# Designing a nanobody against CbpM

The target is the chaperone modulator CbpM from an unclassified Haliea.

Target sequence: MNDIALRISLGEVCECEQVSRQWLVTMVEHDIVIPVSVAGEVEDWMFDTRSVPWMKRAIRLHRDLELDWVAIAMILELQQQREELLVENRCLQQRLQRFLVEG

Starting nanobody, numbered sequentially along the chain: QVQLQESGGGLVQAGGSLRLSCAASGSTFIIRAMGWYRQAPGKEREFVAGIIGGSRISYADSVKGRFTISRDNDTVYLQMNSLKPEDTAVYYCAAGTSFFSLEAGRMNYWGQGTQVTVSS

Backbone model:
Amino acid sequence: MNDIALRISLGEVCECEQVSRQWLVTMVEHDIVIPVSVAGEVEDWMFDTRSVPWMKRAIRLHRDLELDWVAIAMILELQQQREELLVENRCLQQRLQRFLVEG
Amino acid sequence: QVQLQESGGGLVQAGGSLRLSCAASGSTFIIRAMGWYRQAPGKEREFVAGIIGGSRISYADSVKGRFTISRDNDTVYLQMNSLKPEDTAVYYCAAGTSFFSLEAGRMNYWGQGTQVTVSS
């Protein structure tokens, strides 16, 4: 299967999210978003399209809460950990409920 | 899922050099940290060198000045110069999603390891 829809340029993200290039460049500098390619001009930096929801979350935190980017990185890391624990908890509860129903 | 492939290990005489490579593949857009860890027989695994993002580099004291880590997108390299017999170990590449930590417990993905042997 081809991967044509898997990449999006920095310029395209700026248009879709209506944000400045400086915000995205700064997010890359703080390792909030990881580009797949940084060759050429900044507008041509490429990202995996699966990063866009992550970018949107960071952008909302910055815009809505006026948080600096270091604080945003800390929040995002804590949110990742929380989601992992929630998934694990749900899996354990499903195993336990399946055991009780069959018992 | 992320897969890591190490290469570059081998046998070398004391004072020699080796260059290790580790290529990441799969969902690499989540990887922020990459690094090298080593384990000699009968010893605990120890941190060697790591990089978070493009530029936040750390080295173990035992390798500072002799080893250099670098990163090119999803590939991390370890240039090992002035090798000593005590550098003999299995070297593991690891990658993680943490914004801040290179601790082994925070690394989510591990390679299978490559043997480095330094003879006297």

All structures and outcomes here are computed predictions, not laboratory measurements.

## The CDR1 and CDR3 loops

Is F29Y/I31L bad news for the starting design's predicted binding?

No, neither good nor bad, so the starting design remains the template, the best design so far on which each mutant is built. In CDR1, Tyr29 rests against target Asp48 and Arg50 as Phe29 does, and Leu31, like Ile31, only grazes target Ile34. Both mutations conserve side-chain character. New hydrogen bonds elsewhere, to target Val36 and Gln80, bring no clear benefit.

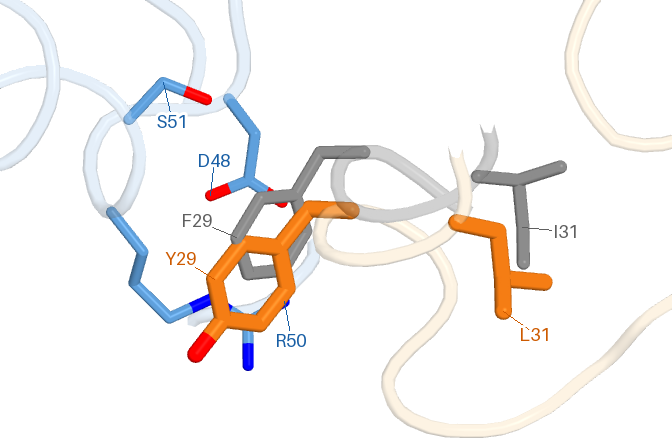
F29Y/I31L, with old side chains in gray, new ones in orange, and target Asp48, Arg50 and Ser51 in blue. In every panel, a dashed line is a polar contact in that particular model; some don't hold up in repeat predictions, and the text doesn't count them.

True or false: compared with the template, T97L/F99L changes predicted binding very little?

False; predicted binding deteriorates. In the template's CDR3, Thr97 brushes target Gln80, while Phe99 nestles among target Asp31, Ile32, Trp54, Ala73, Leu76 and Glu77. The mutant cannot be placed reliably on the target, so its contacts cannot show which leucine is responsible.

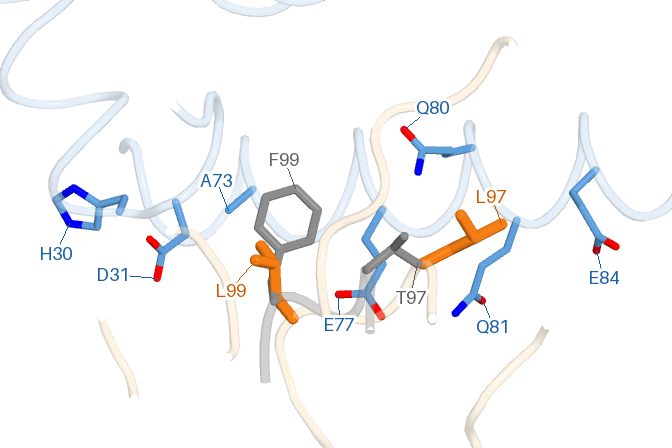
T97L/F99L near target Asp31, Ala73, Glu77 and Gln80.

Does predicted binding go down after F29E/F100E?

Yes, it goes down, and the bound arrangement becomes uncertain. Binder Phe29 normally lies against target Asp48 and Arg50, and Phe100 against target Ala73, Met74 and Glu77. Each patch already contains an acid, so the glutamates plausibly replace aromatic packing with charge repulsion.

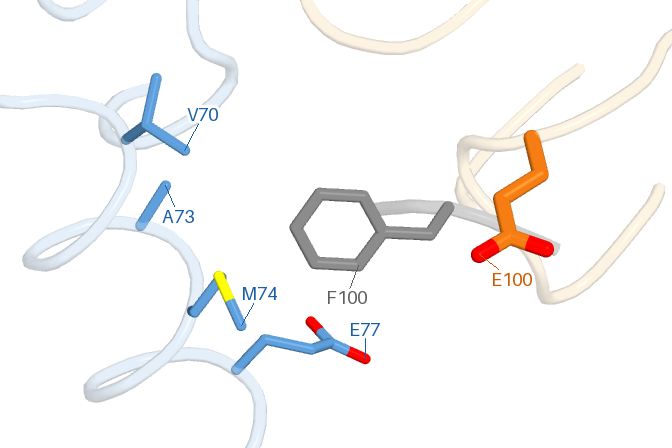
F100E beside target Val70, Ala73, Met74 and Glu77.

## CDR2 and CDR3 around target Asp31 and Glu77

What happens to predicted affinity when I52M/F99V is introduced?

It holds steady, and the template is kept. Met52 in CDR2 skims target Asp31 just as Ile52 does. Val99 gives up the phenylalanine's broad packing, and binder Arg106 loses its salt bridge to target Glu77. New contacts from binder Gly54, Arg71 and Asn73 to target Asp31, Pro35 and Val36 may compensate.

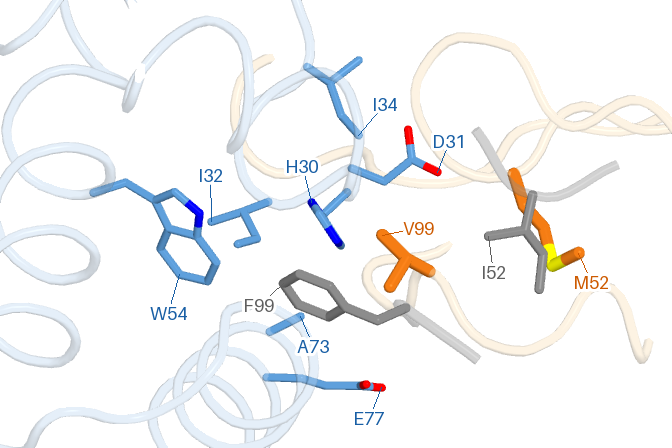
I52M/F99V with target Asp31, Ile32, Trp54 and Glu77.

Is S98N/F100I bad news for modelled binding?

Yes, it is. In CDR3, Ser98 hydrogen-bonds to target Glu77, and Phe100 covers the same helix. A longer polar group and a branched aliphatic one may fit that surface less well, though the mutant yields no dependable structure to check.

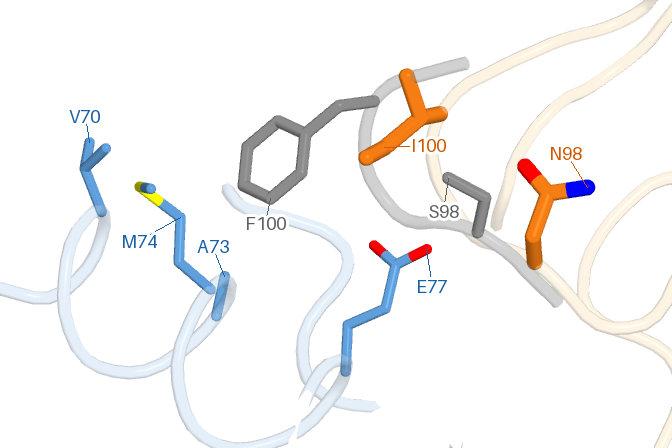
S98N/F100I alongside target Val70, Ala73, Met74 and Glu77.

True or false: G53N/G54I makes little difference to predicted binding?

False; predicted binding weakens. Both CDR2 glycines lie just within reach of target Asp31, and the mutant has no trustworthy placement. Such light contacts do not explain the loss, although an added side chain could crowd or reshape the loop.

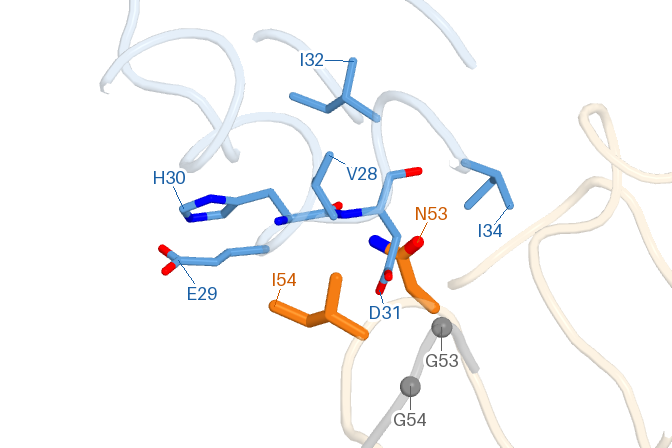
G53N/G54I laid onto the template's pose, near target Glu29, His30, Asp31 and Ile34.

After F99V/R106D, is binding expected to go down?

Yes, it is expected to drop, and no convincing complex emerges. The mutations remove the ring of binder Phe99 and turn Arg106, the salt-bridge partner of target Glu77, into an acid. Since I52M/F99V tolerates both the valine and the loss of that bridge, repulsion from Asp106 is a reasonable suspect, though it is not tested alone.

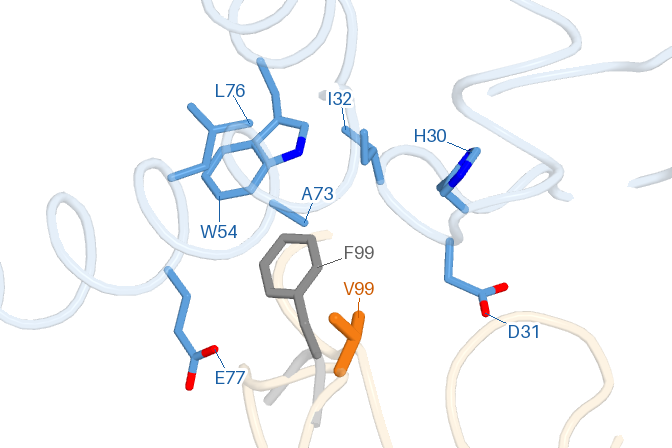
F99V among target Asp31, Ile32, Trp54, Leu76 and Glu77.

## The target's Asp31 to Val38 loop and neighboring helices

What does G54Y/S55R do to predicted affinity?

Predicted affinity rises, and this mutant becomes the template. Where binder Gly54 hardly reaches the target, Tyr54 lies against target Ile34, Pro35 and Val38 and hydrogen-bonds to the Pro35 backbone. Tyrosine suits a loop offering both nonpolar side chains and exposed backbone. Neither serine nor arginine at binder position 55 makes a lasting contact here, so the contacts point to Tyr54 without isolating its effect.

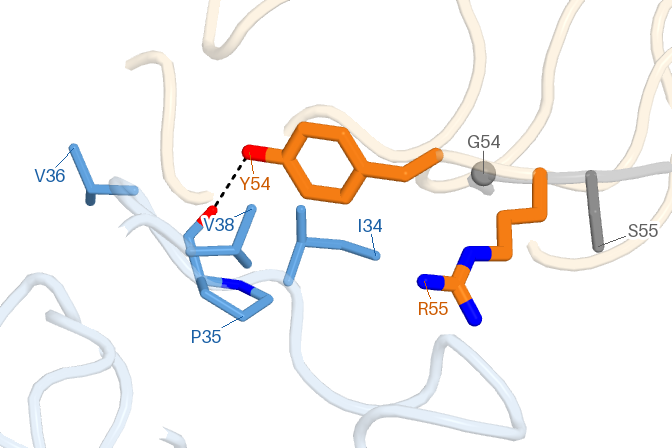
G54Y/S55R beside target Ile34, Pro35, Val36 and Val38.

Is R32F/T97K bad news for the new template's predicted binding?

Yes, very bad news. Arg32 in CDR1 hydrogen-bonds to the backbone of target Asp31 and Ile32, while Thr97 in CDR3 now hydrogen-bonds to target Gln80. A phenylalanine side chain cannot donate such bonds, so the target loop may be left without a partner. The mutant's position is too uncertain to confirm this.

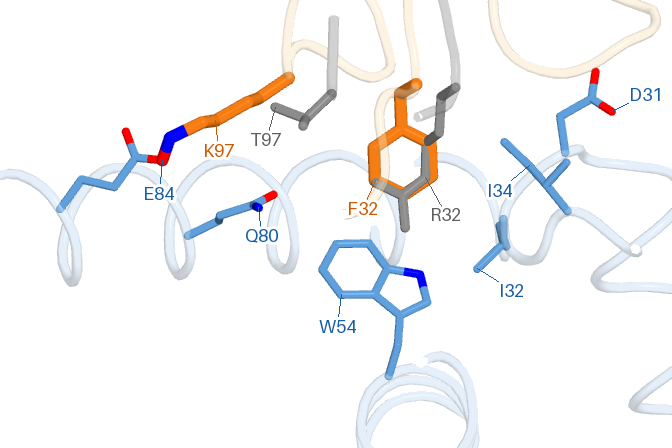
R32F/T97K with target Asp31, Ile32, Gln80 and Glu84.

True or false: Y54W/F99Y leaves computed binding nearly unchanged?

False; computed binding deteriorates. The binder's new Trp54 keeps the bond to target Pro35 but trades Ile34 for Val36 and Ser37. Binder Tyr99 bonds to the backbone of target His30 while losing Ile32, Trp54 and Leu76, and Thr97 loses its backbone bond to target Gln80. Reduced hydrophobic packing at either mutated site could account for the decline.

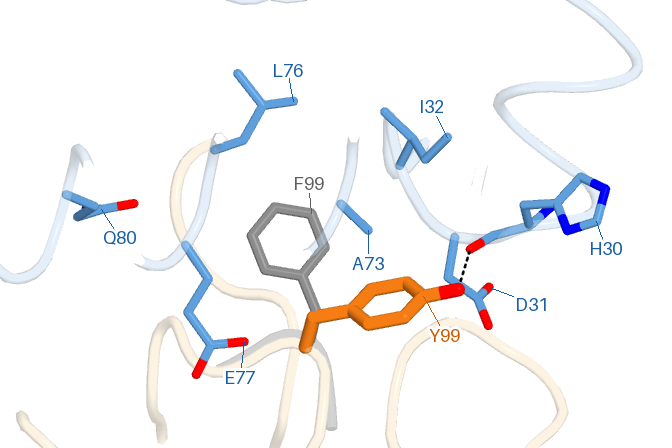
F99Y near target His30, Asp31, Ala73 and Glu77.

Does predicted binding fall with R32F/F99R?

No, it goes up instead, and both mutations enter the template. Binder Phe32 stretches along target Asp31, Ile32, Val33 and Ile34. Arg99 takes over Arg32's hydrogen bonds to the backbone of target Asp31 and Ile32 and adds a salt bridge to Glu77. Binder Phe29 also shifts toward target Glu83 and Glu84.

The ring and the arginine have effectively traded places. This suggests why Phe32 fares differently in R32F/T97K, which has no arginine at position 99 to supply the missing bonds.

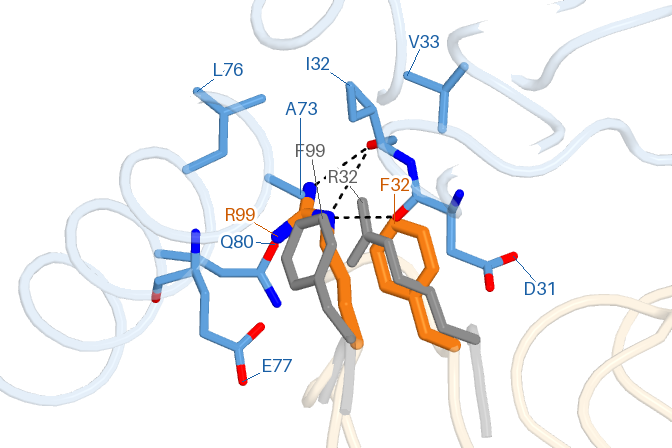
R32F/F99R with target Asp31, Ile32, Val33 and Glu77.

How does predicted affinity respond to I30T/T97K?

It rises, and the template takes on both mutations. In CDR3, Lys97 replaces threonine's hydrogen bonds to target Gln80 and Glu84 with a salt bridge to Glu84, a good match for this acidic helix. In CDR1, Thr30 gives up Ile30's packing against target Arg50 and only brushes Trp54. Meanwhile, binder Phe29 returns to target Asp48 and Arg50, and Phe32 reaches target Trp54. Either mutation may contribute.

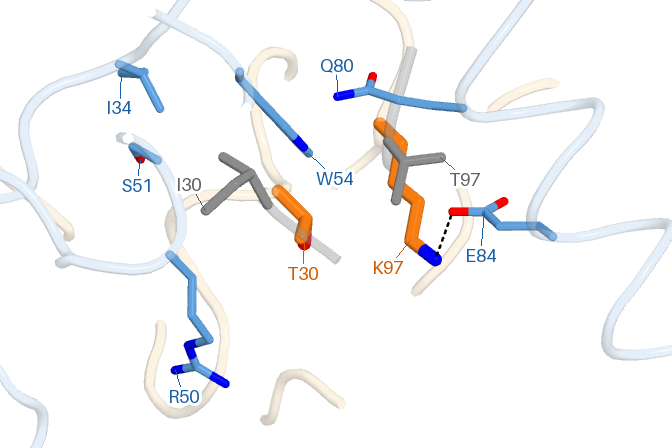
I30T/T97K near target Arg50, Trp54, Gln80 and Glu84.

Is S27A/R99L bad news for expected binding?

Yes, the predicted loss is large. Ala27 in CDR1 forfeits only serine's faint contact with target Arg50. Binder Leu99 sits against target Trp54 and Ala73 and keeps its backbone bond to Glu77, but cannot reproduce arginine's hydrogen bonds to Asp31, Ile32 and Gln80. Those missing bonds seem the likelier cause.

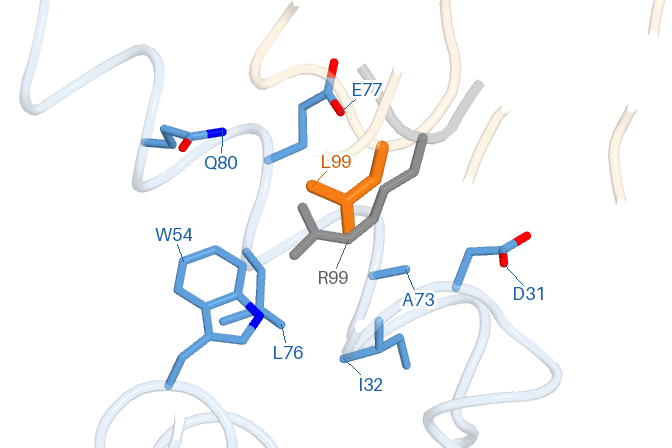
R99L amid target Asp31, Ile32, Trp54, Ala73 and Gln80.

True or false: F32R/I52S has very little effect on modelled binding?

False; modelled binding deteriorates sharply, with no reliable bound structure. The binder loses the Phe32 ring, which spans the target loop and Trp54, along with Ile52's light touch on target Asp31. Arginines at both 32 and 99 might repel each other or compete for the same backbone oxygens, although Ser52 may also matter.

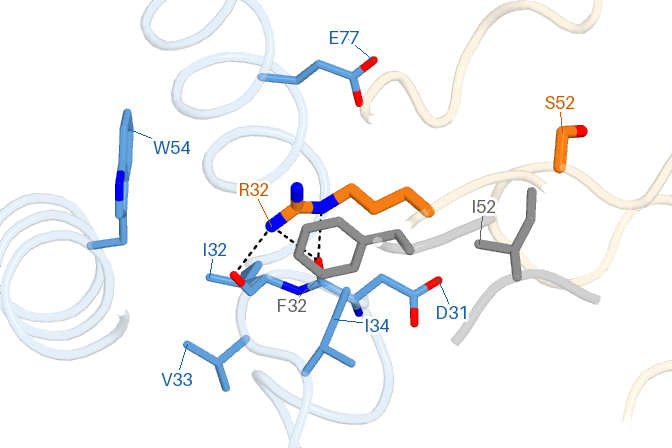
F32R/I52S beside target Asp31, Ile32, Val33, Ile34 and Trp54.

Is binding predicted to go down after F32R/R99F?

Yes, by a large margin. The restored residues resume familiar roles: Arg32 bonds to the backbone of target Asp31 and Ile32, and Phe99 lies among target Ile32, Trp54, Ala73, Leu76 and Glu77. The loop backbone has a partner either way, so the template's advantage may come from Phe32's broad packing together with Arg99's positive charge near the acidic helix.

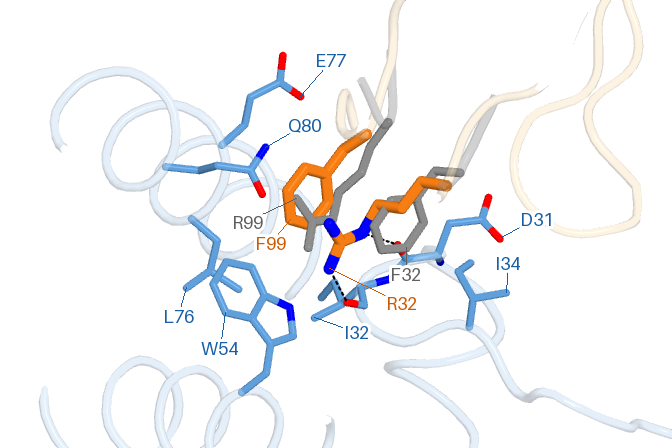
F32R/R99F with target Asp31, Ile32, Trp54, Leu76 and Glu77.

## CDR2 and the edges of the site

What happens to computed affinity with Y54V/K97H?

It falls steeply. Binder Val54 reaches only target Pro35, losing tyrosine's hydrogen bond and its packing against Ile34 and Val38. His97 touches target Gln80 and hydrogen-bonds to Glu84, but this mostly neutral side chain does not retain lysine's salt bridge. Shorter reach and lost charge may both contribute.

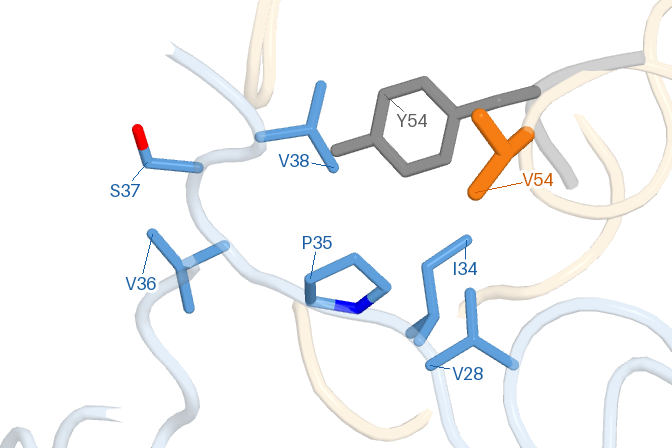
Y54V facing target Ile34, Pro35 and Val38.

Is I52S/G53A bad news for predicted binding?

Yes, markedly so. In CDR2, Ser52 loses isoleucine's slight contact with target Asp31, while Ala53 presses against that residue more than glycine does. Neighboring binder Tyr54 shifts toward target His30 and Asp31, losing Ile34 and its bond to Pro35. These mutations may therefore act indirectly, by displacing the tyrosine.

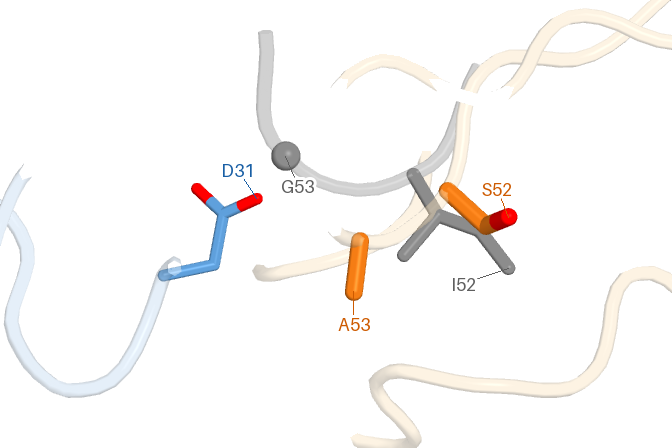
I52S/G53A at target Asp31, with the old binder laid onto the new pose.

## The whole interface

The best design carries I30T/R32F/G54Y/S55R/T97K/F99R. It is predicted to bind far better than the starting nanobody, and its interface is modelled with confidence.

Final sequence: QVQLQESGGGLVQAGGSLRLSCAASGSTFTIFAMGWYRQAPGKEREFVAGIIGYRRISYADSVKGRFTISRDNDTVYLQMNSLKPEDTAVYYCAAGKSRFSLEAGRMNYWGQGTQVTVSS

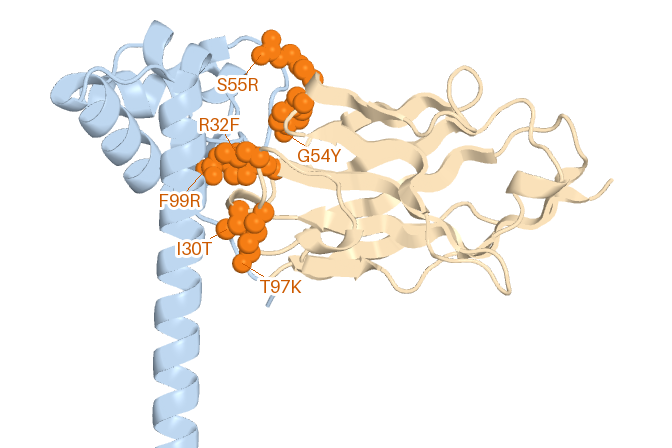
The final complex, with the target in pale blue, the binder in pale orange, and side chains that differ from the start as orange spheres.

The predictions favor aromatic side chains along the target's loop. Binder Phe32 covers target Asp31 through Ile34, and Tyr54 combines packing against target Ile34, Pro35 and Val38 with a hydrogen bond to the backbone. Phe32 is favored in partnership with Arg99, which donates hydrogen bonds to the backbone of target Asp31 and Ile32. Further rings, Phe29 and Phe100, cover the target patches around Arg50 and Met74.

They also favor positive charge opposite the target's acids: binder Arg56 at Asp31, Lys97 at Glu84 and Arg106 at Glu77. Supporting hydrogen bonds run from binder Ser98 to target Glu77, and from Arg55 and framework Asn73 to the target backbone at Glu29 and Val38.

Because the mutations come in pairs, warnings about single binder positions remain inferences. With that limit, the predictions argue against acids at 29, 100 or 106, arginine at both or neither of 32 and 99, a short aliphatic side chain at 54, loss of charge at 97, and changes at Ile52 and Gly53 that pull Tyr54 out of place.